The starting design is a 67-residue minibinder that lays two helices against a largely helical patch of its target, a DUF4145 domain-containing protein from Pseudonocardia. Every structure and binding outcome described here is computed, not measured.

Target sequence: MNSSDRFDLAEKLLDGRRLAGVWPRCAAWMIRLAVEHEIDAVWRRRRPEVLTCTRRSQLLALGVVLDAEIQHRATALWTALSRAAHHHHYELAPTAAELRSWLREARQLCADLNETKGMS

Starting binder sequence: MTREEIIGAIENTKFFIKIVIEIGEEIAEKAGGNPSKSQAARIQNAADLVPQQKQVVKDLIEELKAL

In silico complex, binder last:
């Protein structure tokens, strides 16, 4: 399943059209998986060795291979999605508005990650 | 963390540091002493990341010694 398919499924979950009753945590988890898939694709293209490193290391190094703006966006989004996917009972669940905002951000981030332009 | 897990984390972090240094050196070589604004920012990001990750290794070594 590619990231576009995961984003489409997350959008359907938020709309309640196909999987009515599925919790926002499941949507957040699907968005996170799509983002992680595209980060893996960056490293596969640039330095496959980094795939053995932690996700945090992979995020940190995006500012070295691409730019700091993409690094900060990816890190912030991944962190928000990780919290939403694993929230504790004493934390508020993400709202539908938050999830839709993260979905939009994730689509844009992944489009930017898929660009093959040399950044020098 | 177990002893093995700590040793693995140390090795993985040292490997990551090596890769960050290699990428930074590649950018510097391509720039030939006259980096673009983008190249300079990426070299600086690599230079900042290395000591941060070296501190992670030091902390893991101290954890290993405490076992």
């Amino acid at each position: 399943m590619n990231s576009s398919d995961r984003f489409d499924l997350a959008e359907k979950l938020l709309d309640g059209r196909r999987l009515a009753g599925v919790w926002p945590r499941c949507a957040a988890w699907m968005i996170r998986l799509a983002v992680e898939h595209e980060i893996d694709a960056v490293w596969r293209r640039r330095r496959p060795e980094v795939l053995t490193c932690t996700r945090r290391s992979q995020l940190l190094a995006l500012g070295v291979v691409l730019d700091a703006e993409i690094q900060h966006r990816a890190t912030a989004l991944w962190t928000a999605l990780s919290r939403a996917a694993h929230h504790h009972h004493y934390e508020l669940a993400p709202t539908a508005a938050e999830l839709r905002s993260w979905l939009r951000e994730a689509r844009q981030l992944c489009a930017d990650l898929n660009e093959t332009k040399g950044m020098s | 963390m177990t002893r093995e897990e700590i040793i693995g984390a140390i090795e993985n972090t040292k490997f990551f540091i090596k890769i960050v240094i290699e990428i930074g050196e590649e950018i510097a070589e391509k720039a030939g002493g006259n980096p673009s604004k983008s190249q300079a920012a990426r070299i600086q990001n690599a230079a900042d990341l290395v000591p941060q990750q070296k501190q992670v290794v030091k902390d893991l070594i101290e954890e290993l010694k405490a076992l």

On the binder's first helix, F15 rests against the target's E49 and C53, F16 against C53, S57 and A61, I19 against E49, and I23 against R47, V64 and V65. Binder residues E22 and E26 both form salt bridges with target R47. On the second helix, R42 and N45 hydrogen-bond to the target's backbone at V64 and G63 respectively, while A46 meets target V64 and L49 meets L60. This design is the first running best, and every mutation is a change to the binder.

What is the predicted effect of D59N on complex formation? Essentially none. Position 59, on the second helix, has no lasting contact with the target as either aspartate or asparagine, so losing its negative charge probably matters little. The running best keeps D59.

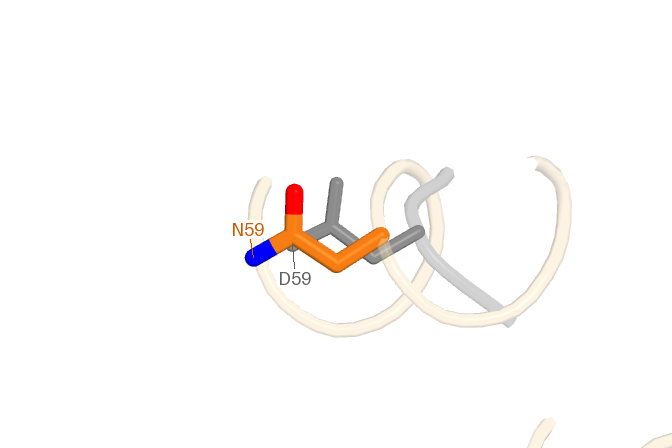
Close-up of D59N, with the old side chain gray and the new one orange; target residues, blue in these views, are too distant to appear here. Throughout, dashed lines are the polar contacts of just the one model drawn; only those that persist from model to model count as bonds in the text.

Does the I19L, I27V, Q53K mutant outperform the running best? No, it is predicted to underperform. On the first helix, I19 lay against target E49 and I27 grazed V64; on the second, Q53 brushed S57 and L60. The mutant cannot be placed reliably on the target. Reshaping two hydrophobic side chains or adding a charge could each disturb the fit, but their effects cannot be separated. None is kept.

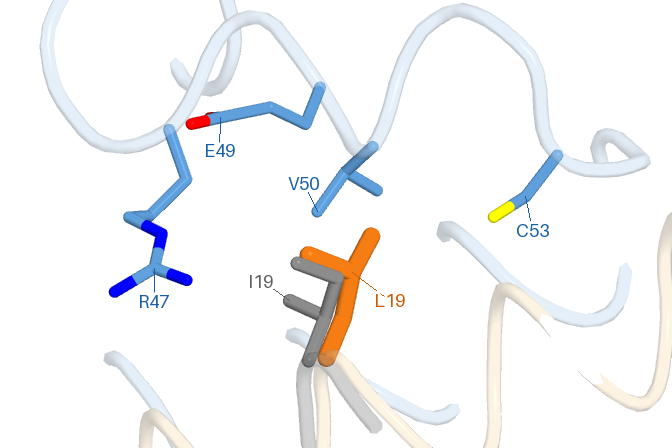
Close-up of I19L with target R47, E49, V50 and C53.

Would F16H make a stronger or weaker binder? Much weaker, by prediction. F16 spans the target's C53, S57 and A61, small residues that leave room for a broad nonpolar ring. Histidine is smaller and more polar, and probably covers that surface poorly. No dependable binding pose emerges, and F16 stays.

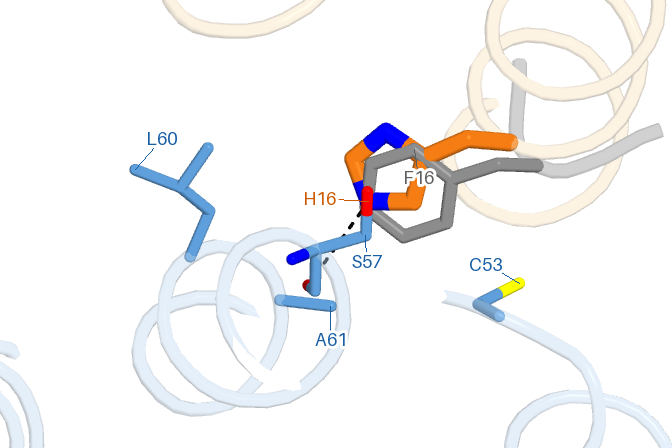
Close-up of F16H with target C53, S57, L60 and A61.

Which way does the predicted affinity move with L49Q? Sharply downward. L49, on the second helix, makes a leucine-to-leucine contact with target L60, and with glutamine the model finds no convincing arrangement. A likely reason is that an amide gives up favorable contact with water when buried and gets little back from a hydrophobic neighbor. L49 is retained.

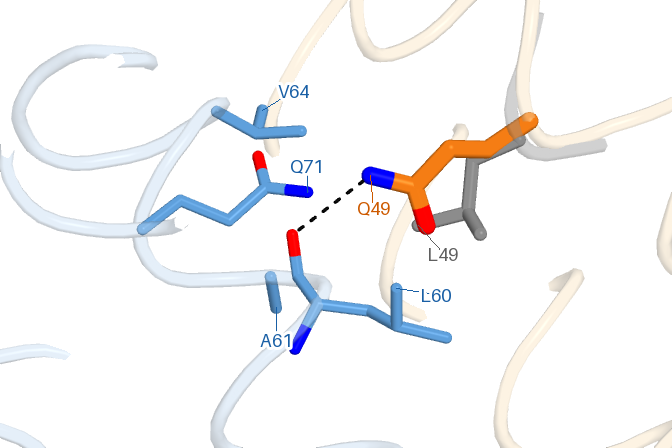
Close-up of L49Q with target L60, A61, V64 and Q71.

Compared with the running best, does I23M improve binding? Yes, predicted binding improves. Isoleucine touched the target's R47, V64 and V65; methionine keeps R47 and V64 but exchanges V65 for W43. Its longer, unbranched chain appears able to reach the tryptophan, whose ring is a good partner for a sulfur-containing side chain. This mutant becomes the running best.

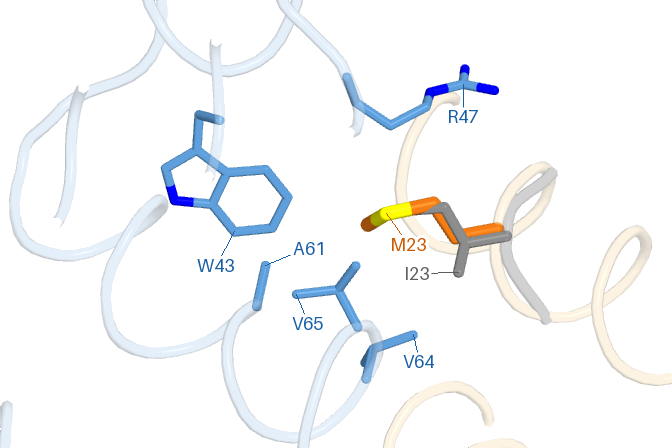
Close-up of I23M with target W43, R47, A61, V64 and V65.

How is Q53K expected to affect complex formation? It is predicted to disfavor it. Glutamine only skimmed target L60, whereas lysine makes a hydrogen bond to target S57. Elsewhere, however, binder E22 now sits close to target E49, and repulsion between these two acids may outweigh the new bond. The running best is unchanged.

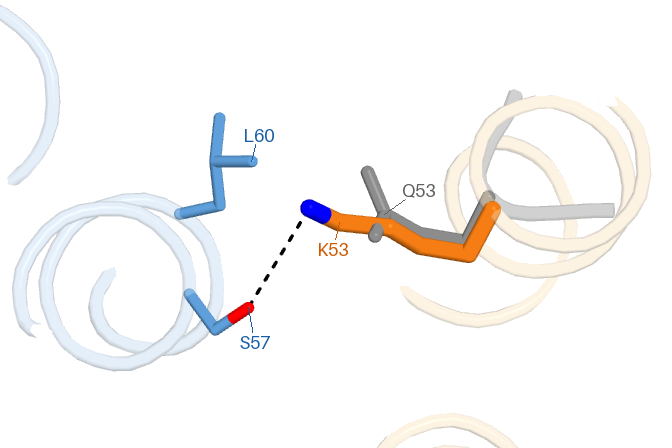
Close-up of Q53K with target S57 and L60.

Does the F16Y, I19L, Q53L mutant outperform the running best? No, it is predicted to fall far short. F16 covered target C53, S57 and A61, I19 lightly touched R47, E49 and V50, and Q53 grazed L60. The mutant has no trustworthy pose. Tyrosine's hydroxyl may be hard to accommodate, which would fit the histidine result, but I19L has now appeared in two poorer mutants and Q53L is untested alone. All three are dropped.

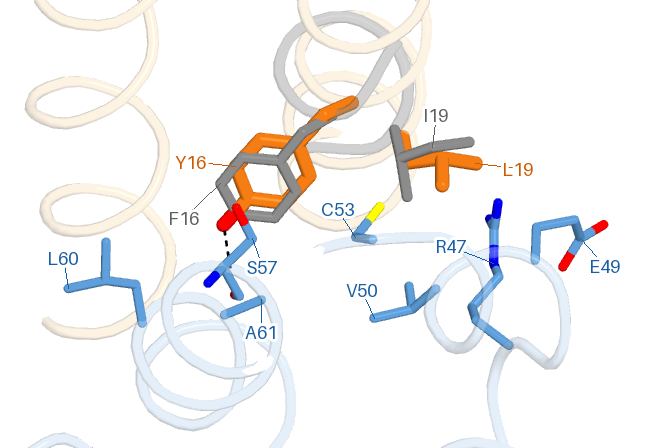
Close-up of F16Y and I19L with target R47, E49, V50, C53, S57, L60 and A61.

Would you call the T13D mutant a stronger or weaker binder? Neither; its predicted binding is comparable. T13, on the first helix, has no steady partner, and aspartate just reaches target S57. So glancing a contact seems to add little, and the mutant is not adopted.

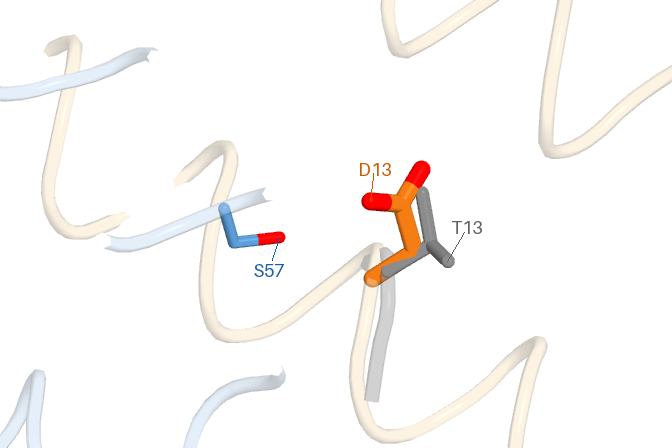
Close-up of T13D with target S57.

In which direction does N45D move the computed affinity? A long way down. N45 sits against target G63 and hydrogen-bonds to its backbone, while the aspartate mutant has no reliable pose. The two side chains are nearly the same shape, but asparagine can donate a hydrogen bond and charged aspartate cannot. If the partner is the backbone carbonyl, the mutation replaces that bond with repulsion between oxygens. N45 stays.

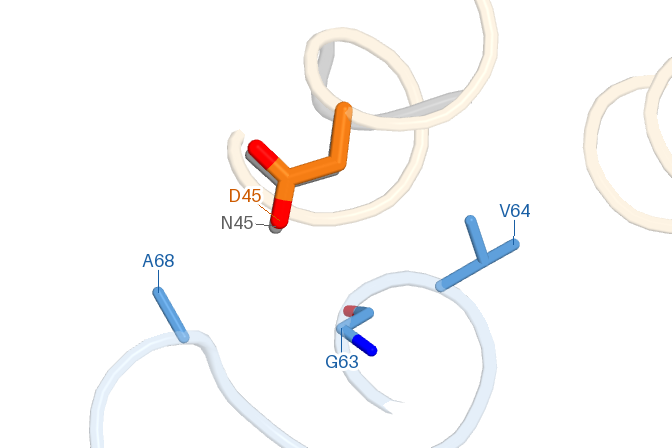
Close-up of N45D with target G63, V64 and A68.

Is binding improved in the T13D, E29R, Q52L mutant? Yes, the prediction is better. D13 again brushes target S57, while position 29 on the first helix and position 52 on the second make no steady target contact before or after. The contacts do not explain the gain. Since T13D alone made little difference, the other mutations or the combination probably matter, perhaps through overall charge or helix stability. All three enter the running best.

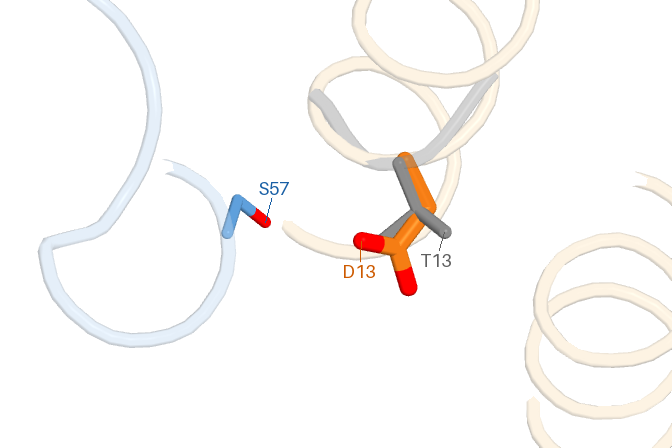
Close-up of T13D with target S57.

What does F15E do to complex formation? It is predicted to disfavor it strongly. F15 lies against the target's E49 and C53, and glutamate holds neither contact. The ring probably shields C53 and the hydrocarbon stem of E49, whereas glutamate offers less nonpolar surface and the same charge as E49. A charged target residue can thus have a hydrophobic partner. F15 is kept.

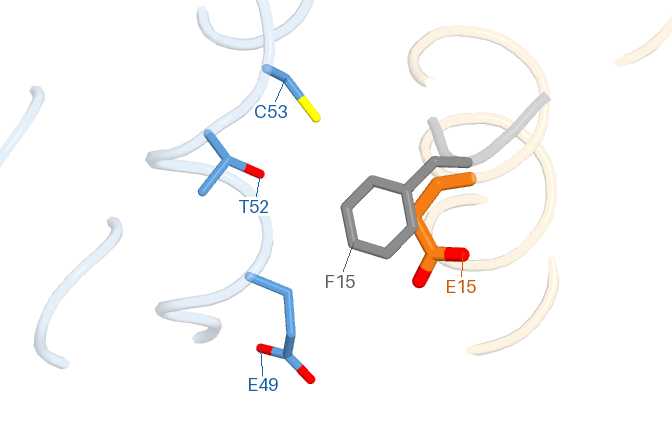
Close-up of F15E with target E49, T52 and C53.

Does the M23F, R42D, Q53N mutant outperform the running best? No, it is predicted to do far worse, and it binds in a different pose. Before, M23 met target W43, R47 and V64, and Q53 hydrogen-bonded to target R56. R42, though near the like charge of target R46, rested on V64 and L66 and hydrogen-bonded to the backbone of V64, V65 and S120.

Now F23 lies against target M1, R6, W29 and L33, and N53 against W23. D42 hydrogen-bonds to target W29 and forms a salt bridge with R32, but sits near the acidic E36. Losing arginine's backbone bonds or crowding position 23 could have displaced the binder, though no single mutation can be blamed. The running best stands.

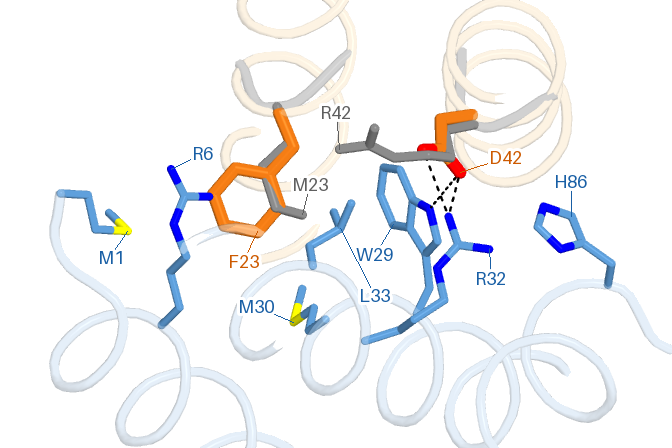
Close-up of R42D and M23F, with the old binder laid onto the new pose, beside target M1, R6, W29, M30, R32, L33 and H86.

Would P51A give a stronger or weaker binder? Stronger, according to the model. Neither residue at position 51 has a steady target contact, but nearby binder L49 gains one with target A61. Proline lacks the backbone hydrogen needed for regular helical bonding, so alanine may let the second helix settle more closely against the target. P51A joins the running best.

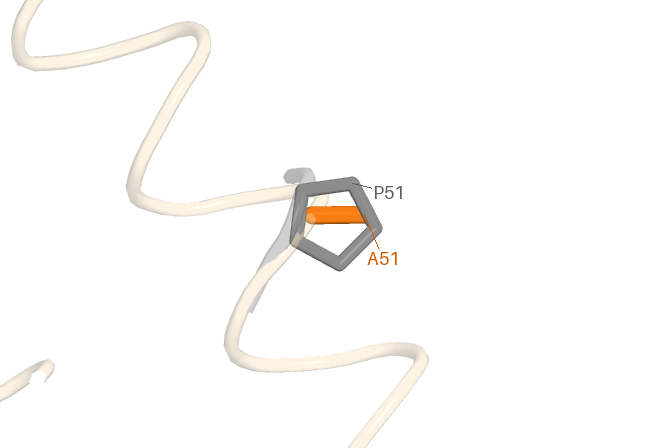
Close-up of P51A, with no target residue near enough to be drawn.

Where does the predicted affinity go when D59N is made on this running best? It stays about where it was. As before, neither side chain engages the target, and the charge here seems unimportant. D59 remains.

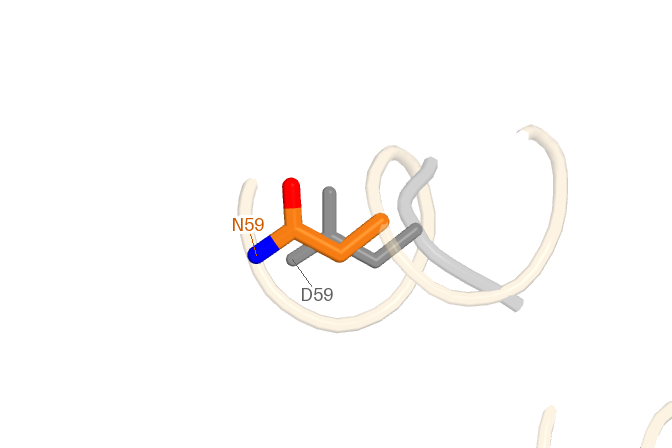
Close-up of D59N, with no target residue near enough to be drawn.

Does the E26D, N34K, K65R mutant bind better than the running best? No, predicted binding is on a par. The shorter D26 preserves the salt bridge that E26 made with target R47, suggesting that charge matters more than exact length. Binder position 34, in the loop, and position 65, on the second helix, have no lasting target contact in either form. The mutations are not carried forward.

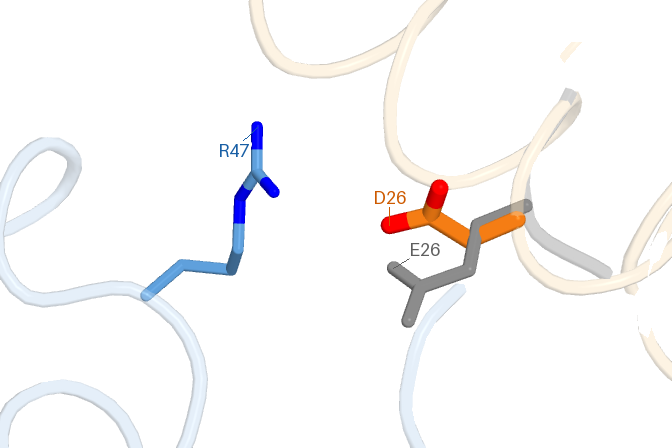
Close-up of E26D with target R47.

How does Q53K affect complex formation on the current running best? It is predicted to leave it about the same. Lysine again trades a light touch on target L60 for a hydrogen bond to S57. This time no new approach between binder E22 and target E49 appears, which may be why the earlier penalty is absent. In neither background does the added bond bring a gain, and Q53 stays.

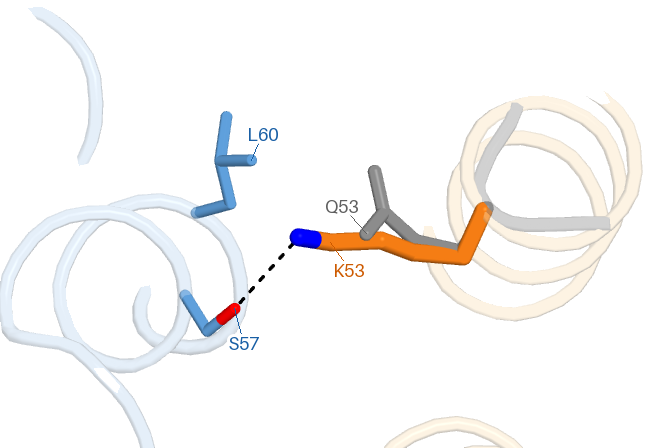
Close-up of Q53K with target S57 and L60.

The best design overall carries T13D, I23M, E29R, P51A and Q52L. It is predicted to bind far better than the starting design, and its interface is modelled with confidence.

Final binder sequence: MTREEIIGAIENDKFFIKIVIEMGEEIARKAGGNPSKSQAARIQNAADLVALQKQVVKDLIEELKAL

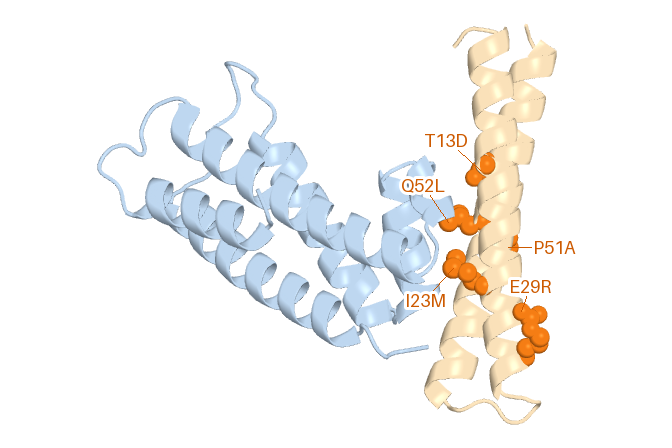
The whole final complex, with the target pale blue, the binder pale orange and the side chains that differ from the start shown as orange spheres.

For this target, the predictions favor a hydrophobic binder face supported by a few well-placed polar groups. Phenylalanines at 15 and 16 cover the target's surface around E49, C53, S57 and A61, leucine at 49 meets L60 and A61, and flexible methionine at 23 reaches W43. Binder I19 and A46 complete the packing, though neither was changed alone. Hydrogen-bond donors at 42 and 45 engage the target's backbone at G63 to V65, with the clearest evidence for N45. Acids at 22 and 26 pair with target R47, and aspartate appears to serve as well as glutamate at 26. Away from direct contact, the models prefer helix-friendly alanine to proline at 51, and favor D13, R29 and L52 as a set.

The predictions argue against more polar replacements at 15, 16 and 49, against aspartate at 45, and, more tentatively, against bringing binder acids close to target E49. They also give no reason to prize an extra hydrogen bond at position 53 over a well-fitted hydrophobic core.